# Editing a minibinder against Mycoplasma genitalium MG134

The target was the uncharacterized protein MG134 from Mycoplasma genitalium.

Target sequence: MSFKKIAEMMRQAERETKKKTLAFEQQAFEYNYKNGAIKITILGDLTLKSINIDPVLIDASDKVILEEMIIEATNEAVSDVKTKYDNLVEKTMPKVPGLF

Starting binder sequence: MLSREERRAARRIARFFRRLAEASPDPRLARALRELARAVRRDPELRRAFLKVLSSIDTSFLARFFGVRPEDVERALEEAER

All structures and binding outcomes here were computed predictions, and none was measured.

1. The first mutant combined I13V in helix 1 with F50Y in helix 3, and it ranked better than the starting design. Y50 kept the phenylalanine's contacts with target F3 and A7 and added hydrogen bonds to their backbone, while binder F66 picked up target F100. Position 13 had no lasting contact with the target before or after, so the new hydroxyl was the likelier cause, although neither edit was tested alone. Both were carried forward in the reference, the best design so far and the basis for the next mutant.

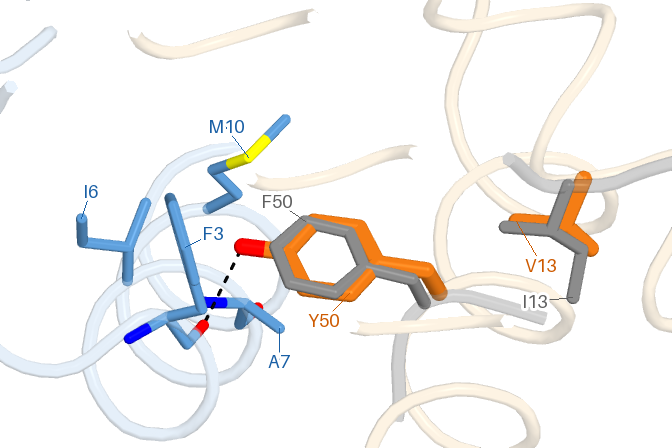
F50Y and I13V with target F3, I6, A7 and M10, showing old side chains in gray, new ones in orange and target residues in blue. Throughout, dashed lines are the polar contacts of just the one model drawn; a bond that most other predictions lack is treated as absent in the text.

2. A32Y, in helix 2, ranked about level with the reference and was not kept. The alanine had touched target F100, whereas the tyrosine reached F3, V96 and L99. Binder L29 and F66 both lost target F100, with L29 moving to L99, so the ring seemed to trade one set of hydrophobic contacts for another.

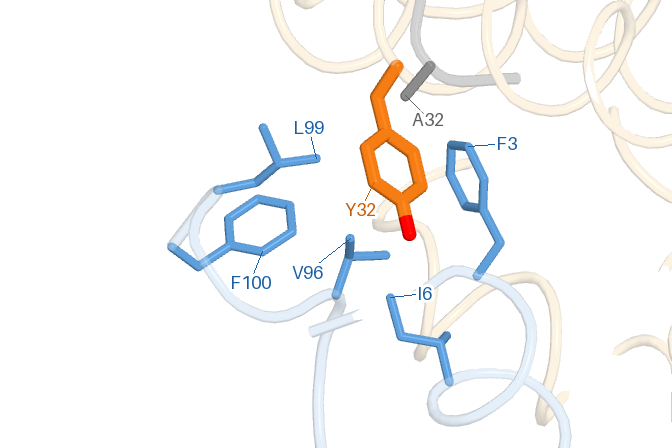
A32Y with target F3, I6, V96, L99 and F100.

3. The calculation was indifferent to E35I in helix 2, and the glutamate stayed. Isoleucine lay against target F3 just as glutamate had, while binder A39 lost its contact with that ring. A more hydrophobic neighbor for F3 brought no evident benefit here.

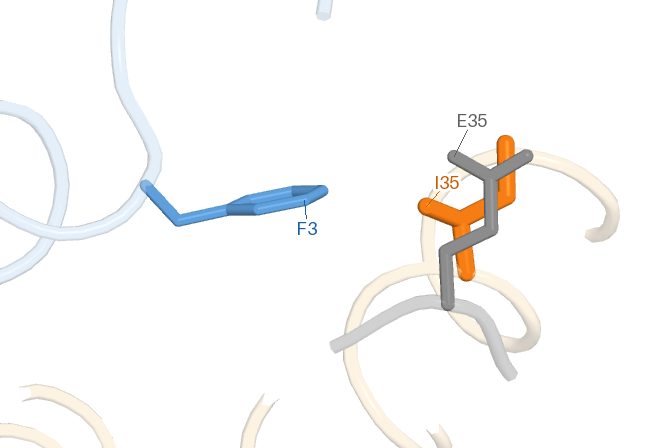
E35I beside target F3.

4. R64M, in helix 4, also left the ranking essentially unchanged and was set aside. Methionine preserved the contacts with target V89 and M93 but gave up the salt bridge to D86. That ion pair may have been worth little, or its loss may have been offset as binder K52 ceased to crowd the similarly charged target R11.

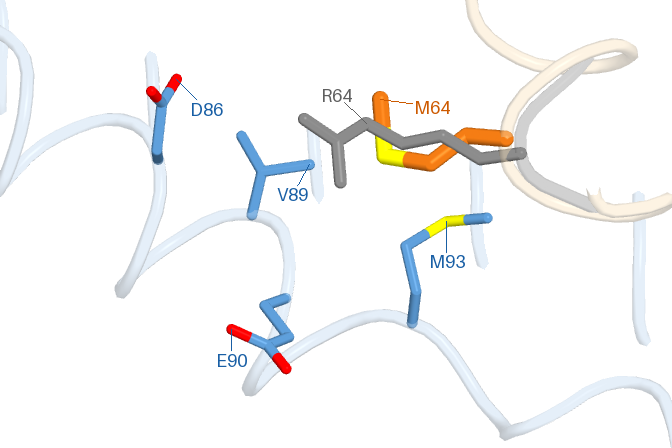
R64M with target D86, V89, E90 and M93.

5. Pairing E35Y with R64F gave a mutant that was inferior by the score. Y35 still met target F3, but F64 exchanged the D86 salt bridge and the V89 contact for target E90 and K95, retaining M93. Binder Y50 also lost its hydrogen bond to target A7, and binder A39 lost target F3. Either aromatic could have unsettled the fit, and neither was kept.

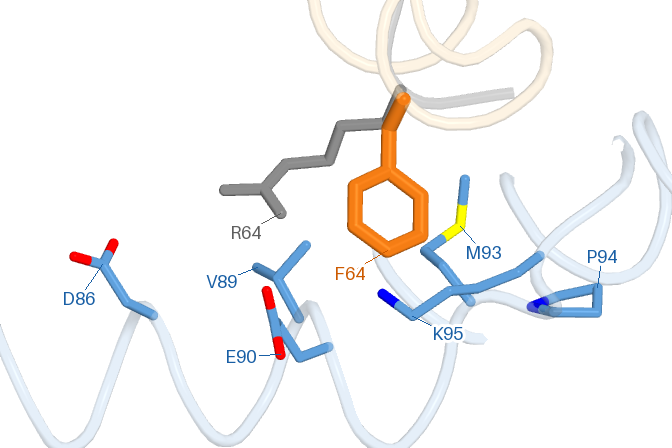
R64F with target D86, V89, E90, M93, P94 and K95.

6. Y50I in helix 3 and F65D in helix 4 together ranked far worse and were discarded. The mutant could not be placed reliably on the target, leaving only the old contacts to reason from. Isoleucine lacked the hydroxyl that had bonded to the backbone of target F3 and A7, and aspartate put a charge where a ring had rested among target M10, P94 and V96. Either change could plausibly have done the damage.

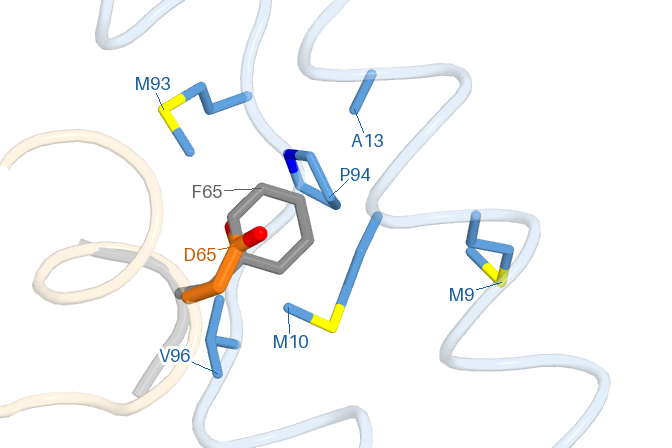
F65D laid onto the earlier design's pose, with target M9, M10, A13, M93, P94 and V96.

7. E45Q, in helix 3, was neither favored nor disfavored, so the reference stood. Glutamate had lain along target K4 and formed a salt bridge with it, while the neutral glutamine only grazed the lysine. The pair apparently contributed little, as is common when water competes for the charges.

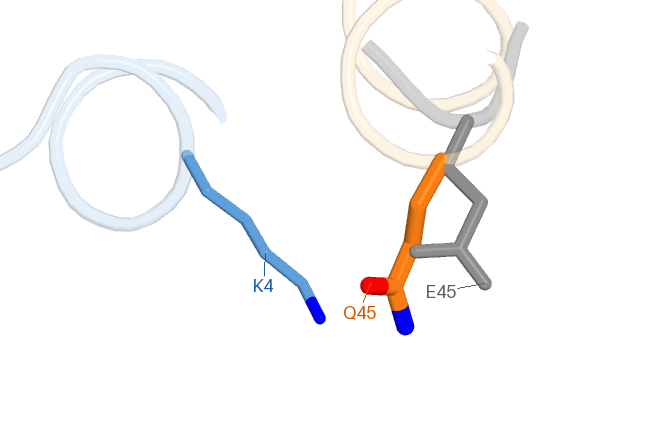
E45Q beside target K4.

8. With Y50R alone, the design was expected to be a much weaker binder, and the tyrosine stayed. No dependable model of the complex emerged. Arginine can donate hydrogen bonds, but its flexible, charged side chain was probably a poor substitute for a ring seated against target F3 and A7, where both phenylalanine and tyrosine had fitted.

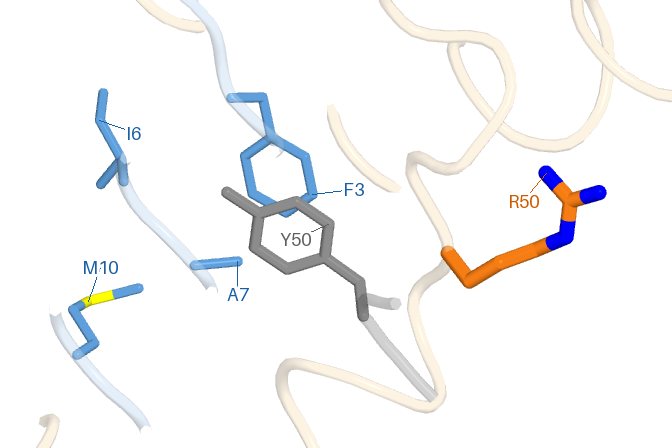
Y50R with target F3, I6, A7 and M10.

9. K52F in helix 3 combined with L62F in helix 4 was strongly disfavored by the calculation, and both were dropped. K52 had leaned on target R11 despite their shared positive charge, and L62 had only brushed target M10. Removing the repulsion looked reasonable, yet the mutant's position on the target became uncertain. The old contacts did not explain so large a loss or single out an edit.

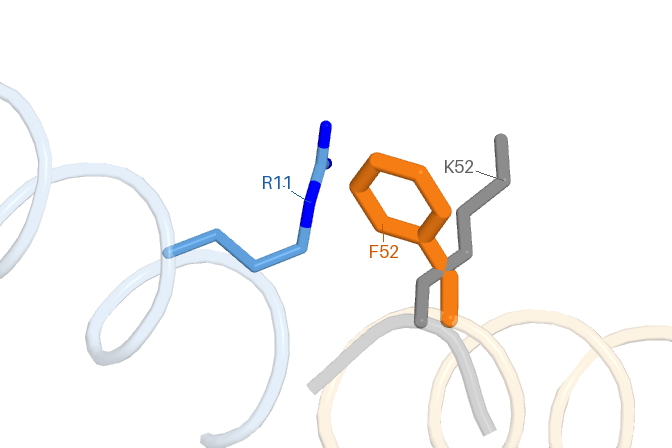
K52F beside target R11.

10. E35A in helix 2 with F61L in helix 4 ranked much like the reference and was not adopted. Even alanine at position 35 reached target F3. At position 61 the contact shifted from target E14 to M93, and binder D58 no longer sat near the like charge of E14. Small opposing effects could have been hidden in this pair.

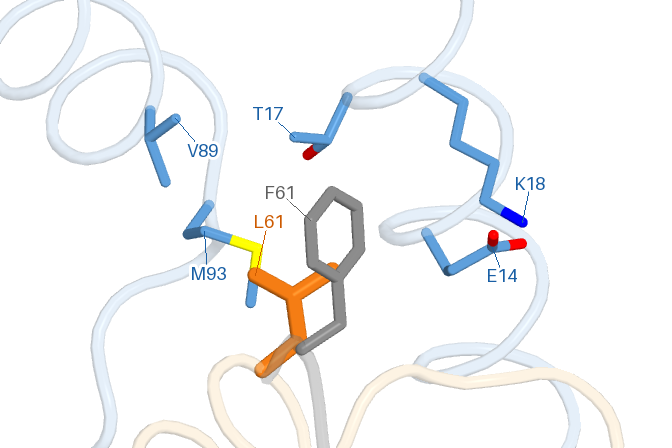
F61L with target E14, T17, K18, V89 and M93.

11. Combining E35R with V53I in helix 3 made no appreciable difference by the score, and neither edit was retained. R35 stayed on target F3, and I53 covered the same target residues as valine, A7, M10 and R11. The extra carbon thus found no new partner. Binder I57 lost target M10 and binder F66 lost target F100, perhaps balanced by the separation of binder D58 from target E14.

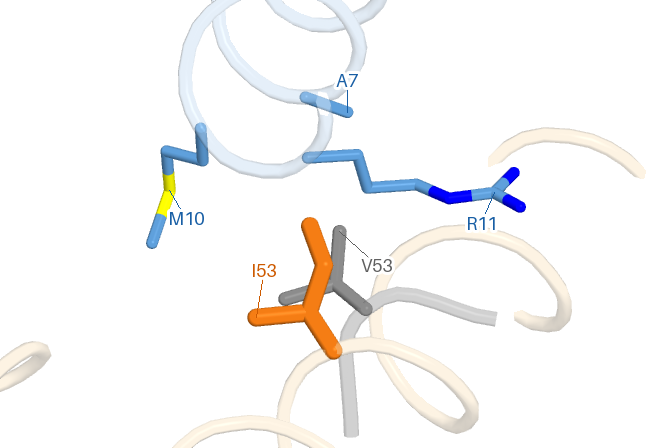
V53I with target A7, M10 and R11.

12. L29R, in helix 2, was superior by the score and became part of the reference. Arginine lay against target F100 as leucine had, with no new salt bridge. The gains were nearby: binder A32 reached target L99, and binder L33 and F65 both reached F100. Arginine's long chain and flat guanidinium can sit well against an aromatic ring, and here it may have helped the target's hydrophobic tail settle between helices 2 and 4.

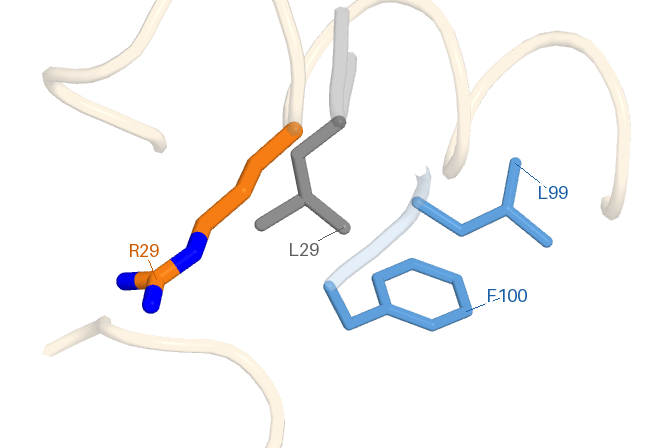
L29R with target L99 and F100.

13. F61L, now made alone on the new reference, ranked worse and was rejected. In this background phenylalanine touched target A13, E14 and M93, and leucine kept only the latter two. Binder F65 took up A13 but lost target I6, M9 and F100. The smaller residue seemed to draw its neighbor away from useful contacts, a cost that may have depended on the background, since F61L had been tolerated alongside E35A before L29R.

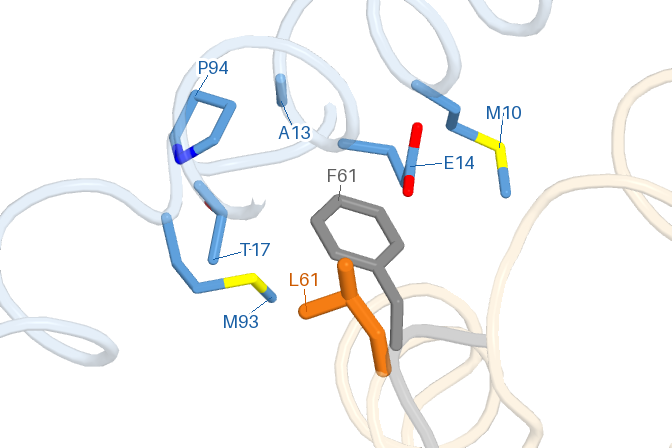
F61L with target M10, A13, E14, T17, M93 and P94.

14. A32I, in helix 2, was expected to give a weaker binder and went no further. Isoleucine kept target L99 and F100 and added F3, while binder F65 lost target M9. Size alone was an unlikely explanation, because tyrosine had been tolerated here earlier. Branching close to the backbone may have suited the helix or the adjacent target tail poorly.

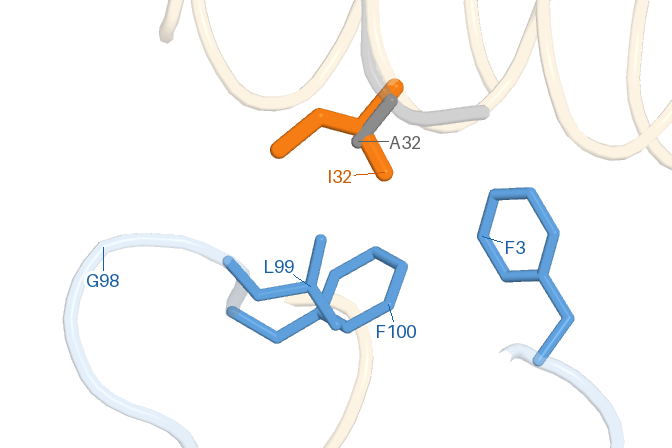
A32I with target F3, G98, L99 and F100.

15. With A39T in helix 2, the ranking hardly moved, and the reference kept its alanine. Threonine made the same contact with target F3 and gained no hydrogen bond to the target. There appeared to be room for a slightly larger, more polar residue, but no reward for it.

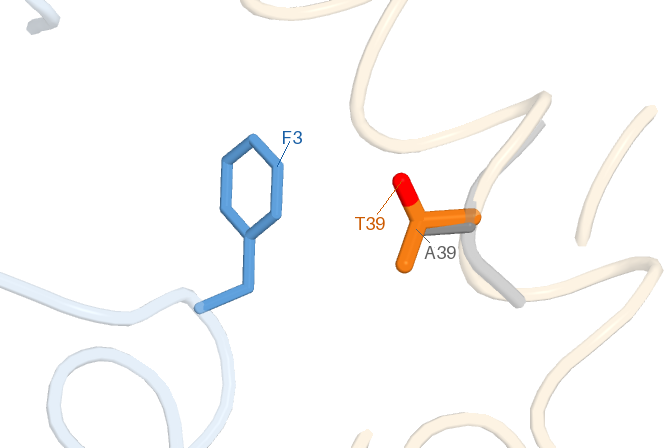
A39T beside target F3.

16. R29F and L36I, both in helix 2, were together far inferior by the score and were discarded. Locally the contacts grew: F29 added target V96 and P97 to F100, and I36 added F100 to F3. Farther away, binder Y50 lost its hydrogen bond to target A7, binder F61 lost target A13, and binder R64 switched its salt bridge from target D86 to E90. The new grip on the tail may have pulled the rest of the interface out of register, though the edits could not be judged separately.

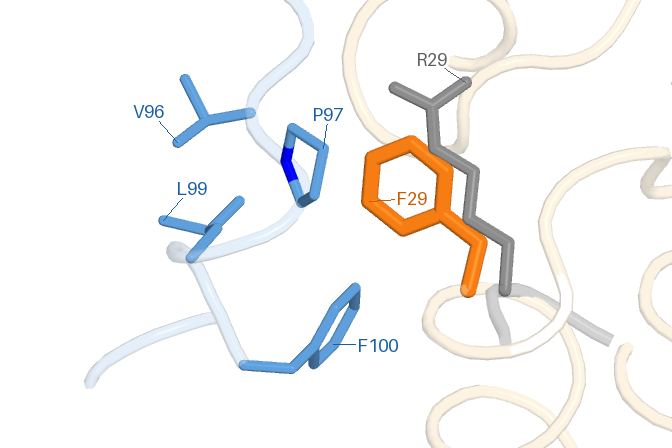
R29F with target V96, P97, L99 and F100.

17. A39G ranked on a par with the reference and was not taken forward. Glycine gave up the contact with target F3 and made no other that persisted. Together with the threonine result, this suggested that position 39 of helix 2 bore little of the load.

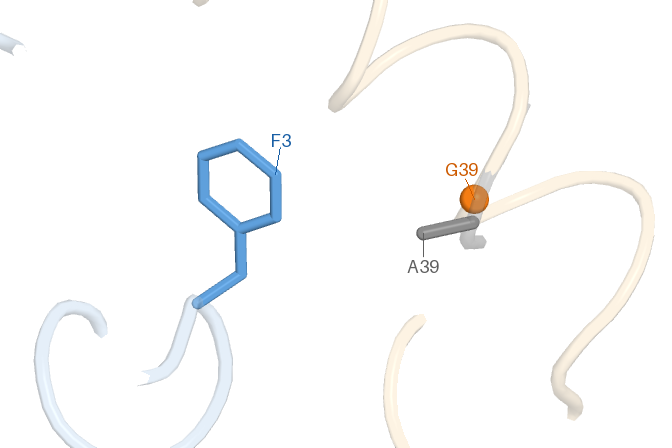
A39G beside target F3.

18. F61W, in helix 4, was favored by the calculation and joined the reference. Tryptophan retained target A13, E14 and M93, extended to M10, T17 and P94, and formed a hydrogen bond to T17, while binder F65 gave up M93. The indole probably bridged the target's helix and loop more fully and supplied a donor that phenylalanine lacked. That reading also fitted the failure of the smaller leucine to help here.

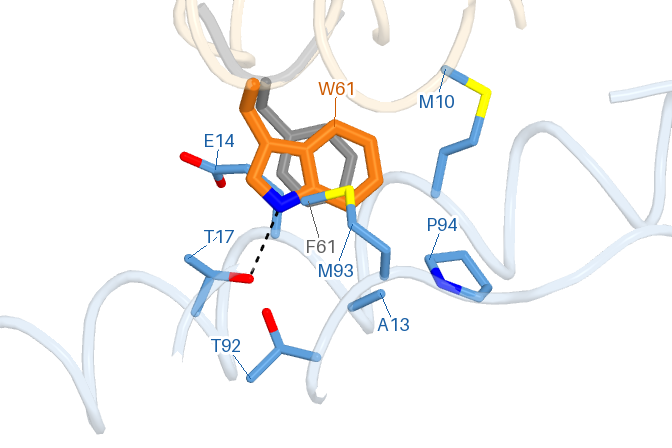
F61W with target M10, A13, E14, T17, T92, M93 and P94.

19. E35Y in helix 2 with F66R in helix 4 ranked far worse, leaving the reference unchanged. No trustworthy arrangement of the complex was found. E35 had touched target F3, and F66 had lain against target M10 and F100, an unpromising place for a charge. F66R was therefore the stronger suspect, but E35Y had appeared only in disfavored pairs and could not be cleared.

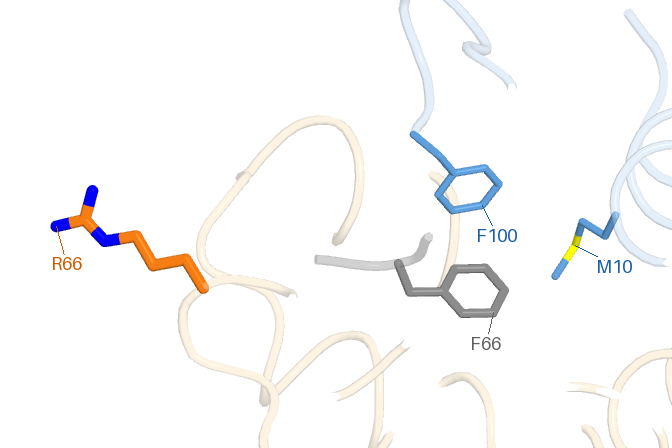
F66R laid onto the earlier design's pose, with target M10 and F100.

The best design overall was mutant 18, carrying I13V, L29R, F50Y and F61W. It ranked far better than the start, and its interface was predicted with confidence.

Final binder sequence: MLSREERRAARRVARFFRRLAEASPDPRRARALRELARAVRRDPELRRAYLKVLSSIDTSWLARFFGVRPEDVERALEEAER

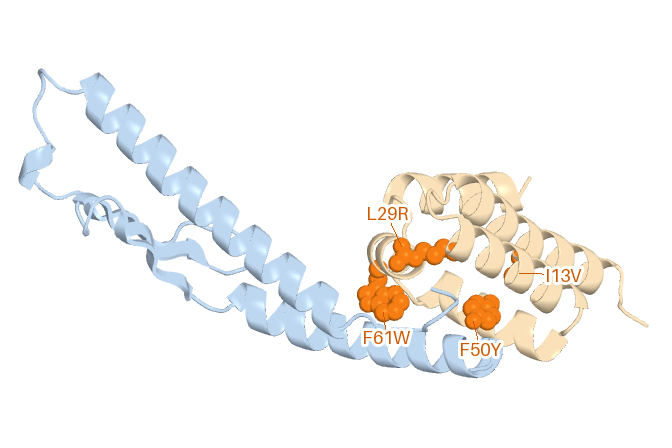
The whole final complex, with the target in pale blue, the binder in pale orange and side chains that differ from the start as orange spheres.

The predictions favored a largely hydrophobic binder face covering the target's helix from F3 to T17 and its tail from M93 to F100. The preferred anchors were aromatics that could also donate a hydrogen bond: tyrosine at binder position 50, against the backbone of target F3 and A7, and tryptophan at 61, beside target T17. Arginine was preferred at binder position 29, where it joined A32, L33, F65 and F66 around target F100. Binder F65 and F66 also shared target M10 with V53, I57 and W61, while binder L36 and L46 covered target F3.

The calculation offered little reward for changing binder positions 35 and 39, and the salt bridges from binder E45 and R64 each appeared dispensable. It argued against arginine at 50, isoleucine at 32 and, once R29 was present, leucine at 61. With less certainty, because the edits came in pairs, it also argued against charges at 65 or 66 and against the combinations K52F with L62F, R29F with L36I, and E35Y with R64F. Extra contacts alone did not ensure stronger predicted binding, and the favored edits were those that added to the interface while leaving its aromatic anchors seated.